The starting design was a 71-residue minibinder that laid two helices against a carbohydrate-binding module family 13 protein from Sphaerobolus stellatus.

Target sequence: MSLQPGTYNIINAKSGTALDLNDSEIDPIAGHPSHGGESQKWCLEQIFASQWTIRNVQSGGYLHVEGNEDGTSVTLSDVPFGWDIKPEQADPNEVRIYIPDTSTPINVDLADFGSTTSGTPVVIFKKWDGKNQIWRLQQVEI

Starting design: RRRARARRRFRRLKEELQEEFIEMAKLMAQAARERNGGSDEELREARRELRRRFRARLKELKQEFREEMRQ

Predicted complex (target, then binder):
Amino acid sequence: MSLQPGTYNIINAKSGTALDLNDSEIDPIAGHPSHGGESQKWCLEQIFASQWTIRNVQSGGYLHVEGNEDGTSVTLSDVPFGWDIKPEQADPNEVRIYIPDTSTPINVDLADFGSTTSGTPVVIFKKWDGKNQIWRLQQVEI
Amino acid sequence: RRRARARRRFRRLKEELQEEFIEMAKLMAQAARERNGGSDEELREARRELRRRFRARLKELKQEFREEMRQ
Repeated sequence: MSLQPGTYNIINAKSGTALDLNDSEIDPIAGHPSHGGESQKWCLEQIFASQWTIRNVQSGGYLHVEGNEDGTSVTLSDVPFGWDIKPEQADPNEVRIYIPDTSTPINVDLADFGSTTSGTPVVIFKKWDGKNQIWRLQQVEI
Repeated sequence: RRRARARRRFRRLKEELQEEFIEMAKLMAQAARERNGGSDEELREARRELRRRFRARLKELKQEFREEMRQ
């Protein structure tokens, strides 16, 4: 009943859209309709306990963020980043993705309250009860 | 052809550096766990330092790649 290393689609629990690359320098990661392409495939590798790297299969870049202010855009980087991935409830594949080591919980958030609109930015935001901060990890073949 | 080889070499070296970074992070976490939790502040500081060193090495690698591409 624990998260396994592997390649995943990462689907927002509110919108049903997939974590994806975005054609924008300001918001380089966004929600887009699921299409099974490599830009929506993410390799998860465990560092320790609940901390994981999340690397895009298409670009080879790691999901990353600079700072911890609400609304900061999540990005891709050549610098690996350890995310604290924890189940929200009983389902181990329904998770929140936190910045580690913060005084208050801050996690990955699909903006605009989880809009279904293609291109909706993915940001970090303080934890609240919205399903737009909950992600379903669906393991895929390579 | 020359530029394609340089890009492949850069990608390979970058991947090796990234793998080293992740492996060092795993080793640090394992060592902390063996000490029955260890100090959170010491681990946080060690991770920050690992990131700083990685960024410096990556910057050097990118600079070398840019020099190769000028030839």

Helix 1 crossed the target's strand residues Ile47, Phe48, Thr53 and Tyr62, helix 2 reached its loop residues Glu66, Val79 and Asp101, and both met its Asp78 and Pro80. Every structure and binding effect described here was predicted by computation, not measured.

## Round 1: A25L

Ala25, in binder helix 1, only grazed the target's Ile47. With A25L applied, predicted binding was greatly enhanced, and this variant became the template. Leucine packed against Ile47, probably filling space that alanine had left empty. The binder's Gln30 and Arg33 also settled onto target Phe48, and its Phe21 onto Val79, although Lys26 lost a salt bridge to target Glu45.

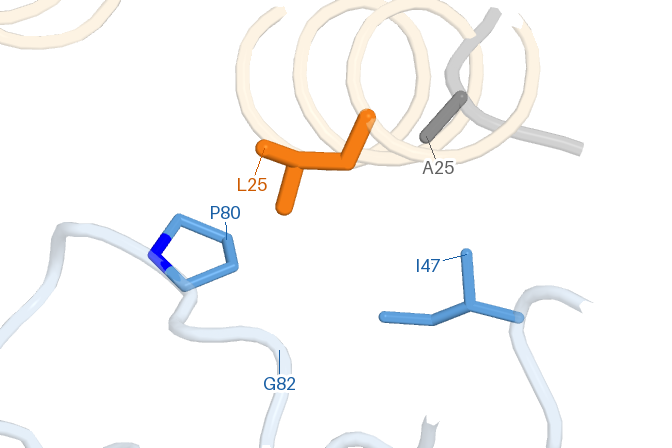
A25L beside target Ile47 and Pro80, with the old side chain gray, the new one orange and target residues blue. Only one of the repeated predictions is pictured each time, with dashes for its possible hydrogen bonds; the discussion ignores those that don't recur across predictions.

## Round 2: I22L + K26V

In helix 1, Ile22 rested on the target's Thr53 and Pro80, and Lys26 on its Ile47. By the model's reckoning, the double variant bound far more weakly than the template. Leu22 lost Thr53, and although Val26 kept Ile47, the binder's Leu25, Gln30 and Arg33 lost their packing. The helix probably sat less snugly, but this round could not apportion the blame.

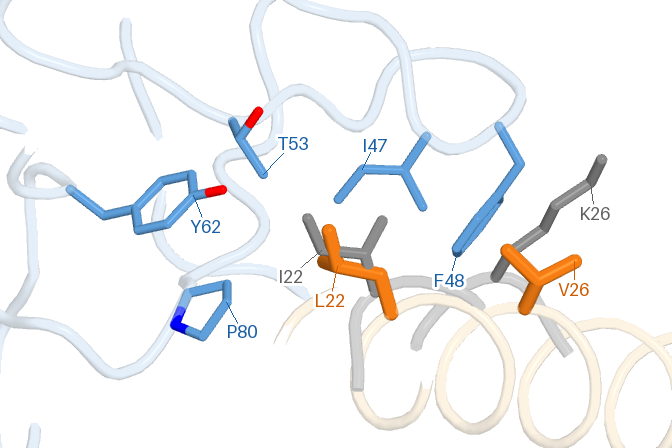
I22L + K26V near target Ile47, Phe48, Thr53, Tyr62 and Pro80.

## Round 3: L58R

Leu58, in helix 2, lay just within reach of the target's Asp78. The binder with L58R was predicted to underperform the template badly. Arginine formed a salt bridge with Asp78, but the binder's Lys62 lost its own, so the new charge apparently just displaced an existing partner.

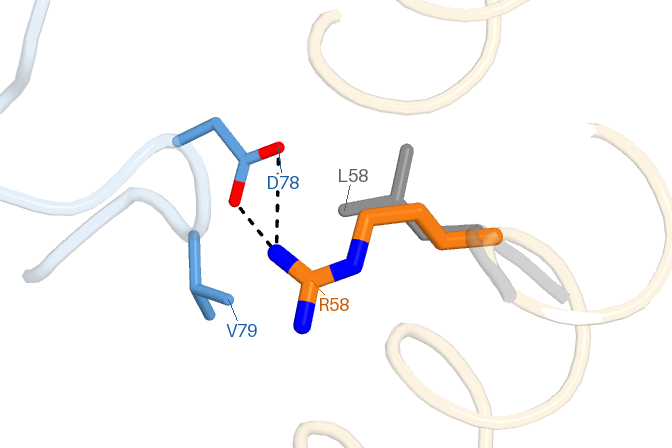
L58R beside target Asp78 and Val79.

## Round 4: K26W

The binder's Lys26 lay against target Ile47. With K26W applied, modelled binding was sharply reduced. Tryptophan touched both Ile47 and Phe48, so lost contact did not explain the result; the rigid ring may have been too bulky to sit comfortably.

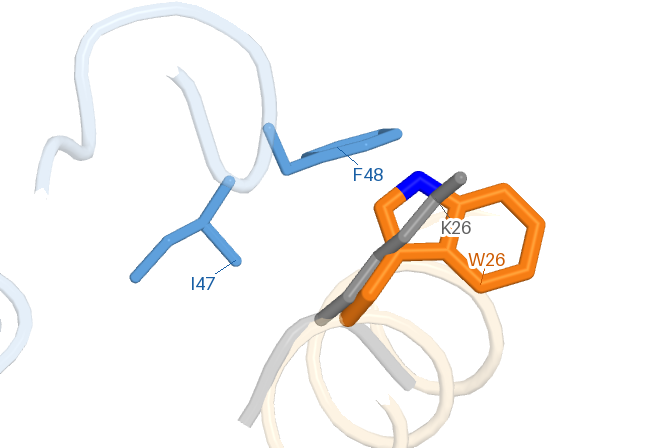
K26W beside target Ile47 and Phe48.

## Round 5: K14E

Lys14, in helix 1, packed on the target's Asp78 and formed a salt bridge with it. The K14E variant was computed to be a weaker binder than the template. Glutamate put a negative charge beside Asp78, presumably turning attraction into repulsion.

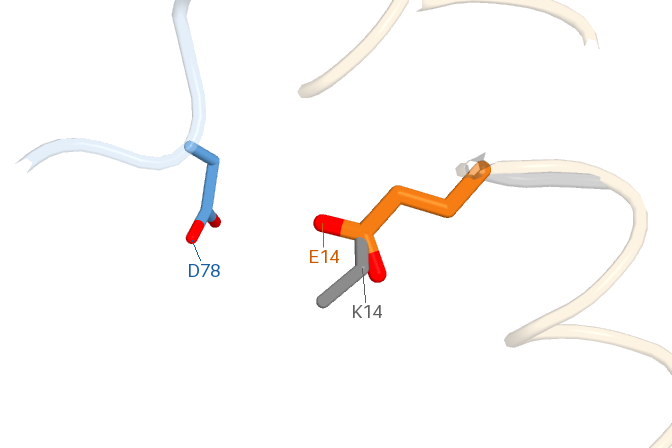
K14E beside target Asp78.

## Round 6: K26R + R55E

The binder's Lys26 touched target Ile47, while Arg55, in helix 2, packed on target Val79 and paired with Glu66. The binder with K26R + R55E roughly matched the template in predicted affinity and was not carried forward. Both new residues kept the packing, though Glu55 now lay near the like charge of Glu66. The salt bridge seemed dispensable, unless Arg26 offset its loss.

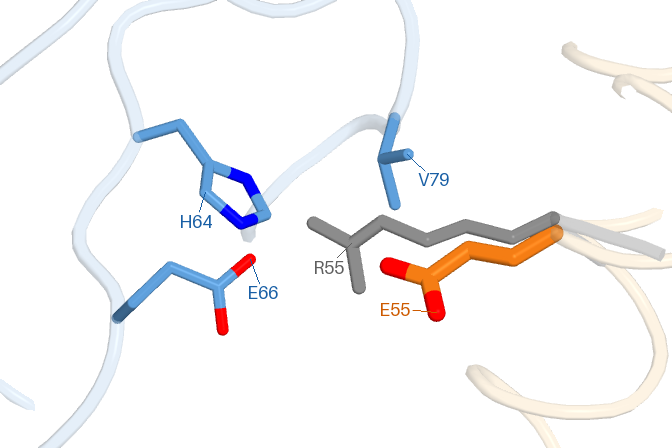
R55E near target His64, Glu66 and Val79.

## Round 7: I22G

The binder's Ile22 sat on target Thr53 and Pro80. With I22G applied, expected binding fell steeply. The model could not place the binder reliably, so no new contacts could be read. Glycine removes the side chain and destabilizes helices, and either effect could have been responsible.

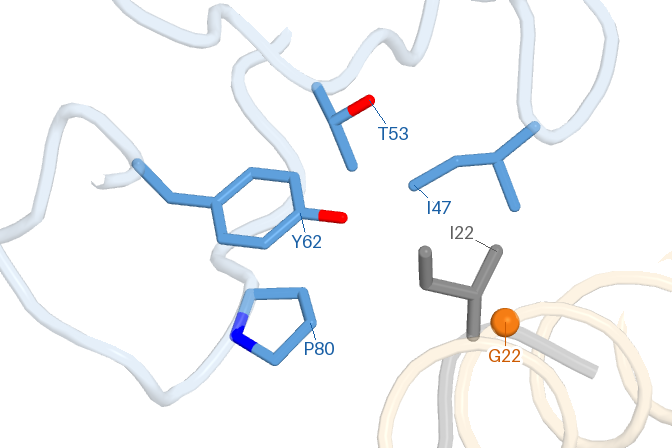
I22G with target Ile47, Thr53, Tyr62 and Pro80.

## Round 8: I22L

Here the same isoleucine, on target Thr53 and Pro80, was exchanged for its isomer alone. By the model's reckoning, the I22L variant was a weaker binder than the template. Leucine kept Pro80 but traded Thr53 for Ile47, suggesting that isoleucine's branch near the backbone fitted better. The loss was smaller than in round 2, so K26V had probably added harm there.

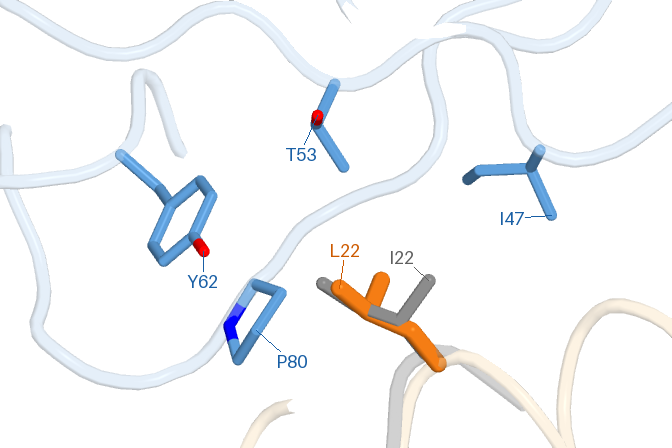
I22L among target Ile47, Thr53, Tyr62 and Pro80.

## Round 9: K14R + K26A

The binder's Lys14 paired with target Asp78, and its Lys26 leaned on Ile47. The binder with K14R + K26A was predicted to perform about as well as the template, which was retained. Arg14 preserved the salt bridge, and even Ala26 reached Ile47. Position 14 thus appeared to accept either positive residue, and position 26 to need no long side chain.

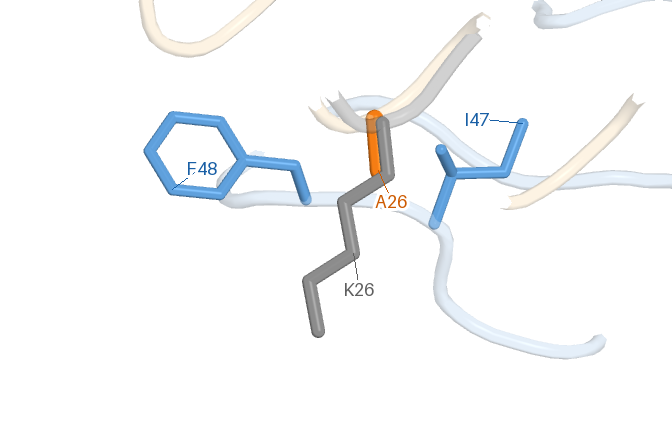
K26A beside target Ile47 and Phe48.

## Round 10: D40P

Asp40, at the start of helix 2, touched the target's Asp101 and Thr102, placing two negative charges close together. With D40P applied, predicted binding was enhanced, and the variant became the template. Proline still packed on Asp101, now joined by the binder's Arg44. Relief of repulsion was the likely reason, and proline is also well suited to a helix's first turn.

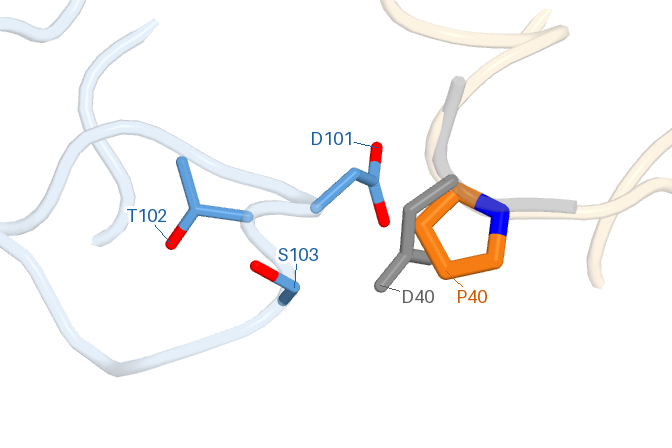
D40P near target Asp101, Thr102 and Ser103.

## Round 11: L25F

The binder's Leu25 packed against target Ile47. The L25F variant was computed to be a far weaker binder than the template. Phenylalanine reached Phe48 as well as Ile47, but the binder's Gln30 and Arg33 came off Phe48, and its Phe21 off Val79. The ring probably propped helix 1 away from the surface.

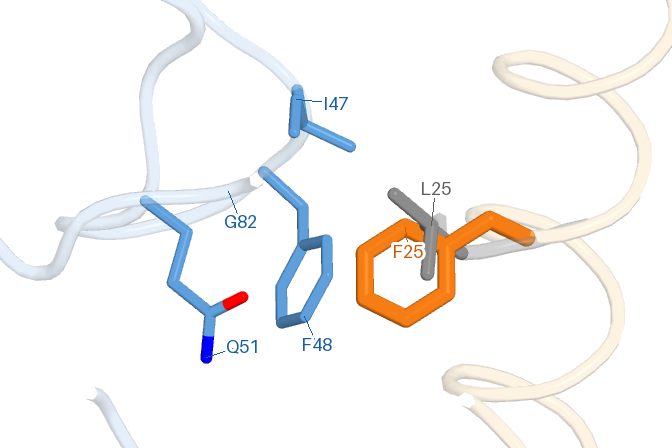
L25F near target Ile47, Phe48 and Gln51.

## Round 12: L25Q

The same leucine, resting on target Ile47, was replaced by a polar residue of similar size. In the model, the binder with L25Q fell far short of the template. Glutamine still touched Ile47, but the binder's Gln30 and Arg33 again left Phe48. An amide was presumably a poor partner for this hydrophobic patch.

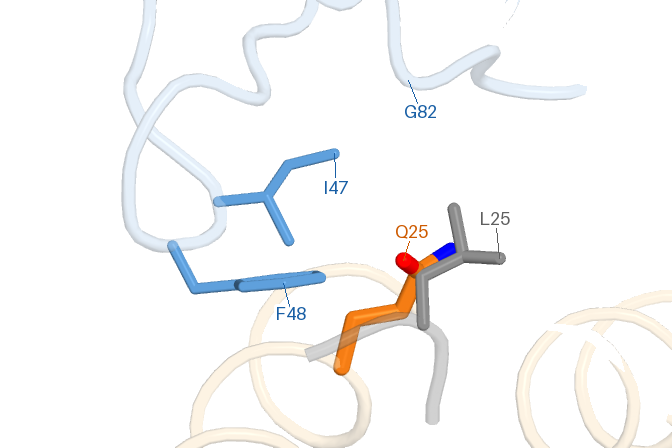
L25Q beside target Ile47 and Phe48.

## Round 13: L25H

Histidine next took the place of Leu25 against target Ile47. With L25H applied, predicted binding was greatly reduced. It packed on Ile47 and Phe48 and hydrogen-bonded to target Gln51, yet the contacts lost with phenylalanine disappeared again. The site evidently favored a side chain that was both nonpolar and leucine-shaped.

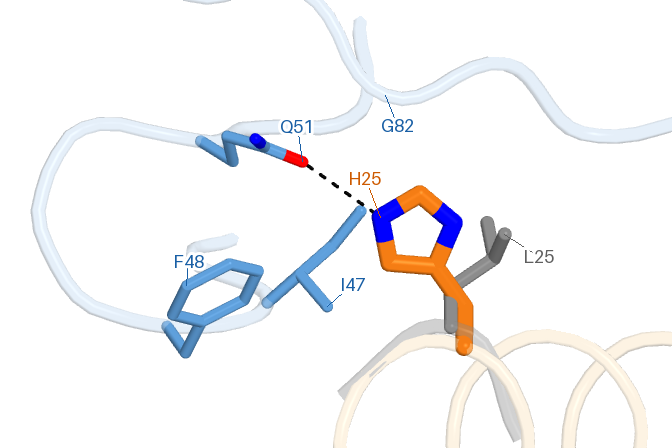
L25H near target Ile47, Phe48 and Gln51.

## Round 14: A29L + R55E

Ala29, in helix 1, touched the target's Phe48, while the binder's Arg55 contacted Val79 and paired with Glu66. By the model's reckoning, the double variant bound more strongly than the template, which it replaced. Leu29 covered Phe48 and Gln51, and Glu55 kept Val79 without the salt bridge. The binder's Arg47 gained a hydrogen bond to target Gln51, and its Ile22 gained packing on Tyr62. Fuller coverage by leucine was plausible as a cause, but neither substitution was tested alone.

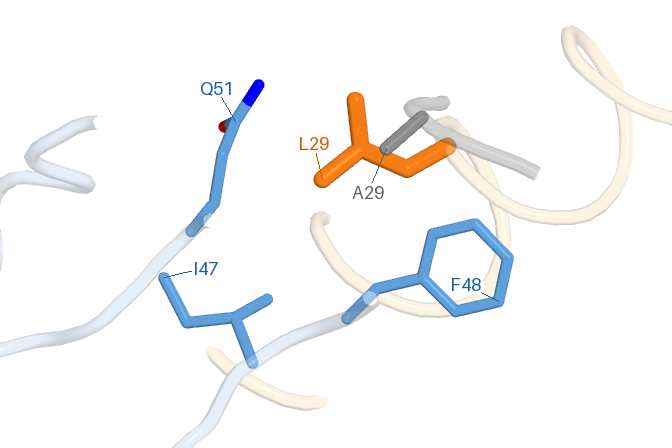
A29L beside target Ile47, Phe48 and Gln51.

## Round 15: S39T

Ser39, in the loop between the binder's helices, made no lasting contact with the target. The binder with S39T was predicted to roughly match the template and was not kept. Threonine also stayed clear of the target, which probably explained the indifference.

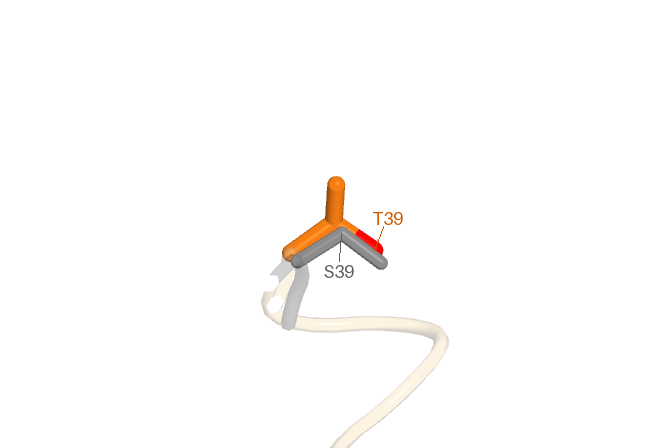
S39T, with no target residue near enough to be drawn.

## Round 16: A31K

Ala31, in helix 1, had no stable partner on the target. With A31K applied, computed binding was essentially maintained, and the template stood. Lysine found no partner either, presumably facing solvent.

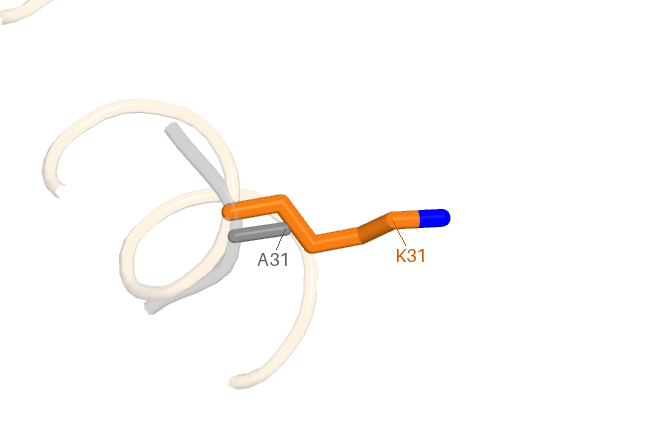
A31K, with no target residue within drawing range.

## What the target wants

The best design came from round 14 and carried A25L + A29L + D40P + R55E. It was predicted to bind far better than the starting design, with a confidently modelled interface.

Final design: RRRARARRRFRRLKEELQEEFIEMLKLMLQAARERNGGSPEELREARRELRRRFEARLKELKQEFREEMRQ

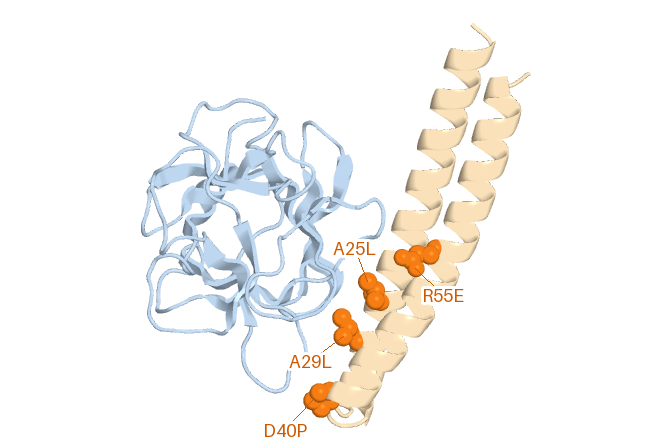
The final complex, with the target pale blue, the binder pale orange and side chains changed from the start as orange spheres.

The predictions favored a close-fitting nonpolar face on helix 1: isoleucine at 22 against target Thr53, Tyr62 and Pro80, leucine at 25 against Ile47 and, less certainly, leucine at 29 against Phe48. The binder's Phe21 and Phe54, never varied, covered target Val79 and Pro80.

Around this core, they favored complementing the target's acidic loops. Binder position 14 needed a positive residue for Asp78, which also paired with Lys62. Beside target Asp101, proline was preferred to aspartate at 40, while Arg47 supplied a salt bridge. Glutamate was tolerated at 55, with the binder's Arg51 pairing with target Glu66 in the final model.

The predictions argued against leucine or glycine at 22, rings or polar groups at 25, tryptophan and possibly valine at 26, a negative charge at 14 and arginine at 58. Several of these added a contact yet weakened modelled binding, so a new contact was best judged together with its effect on the rest of the interface.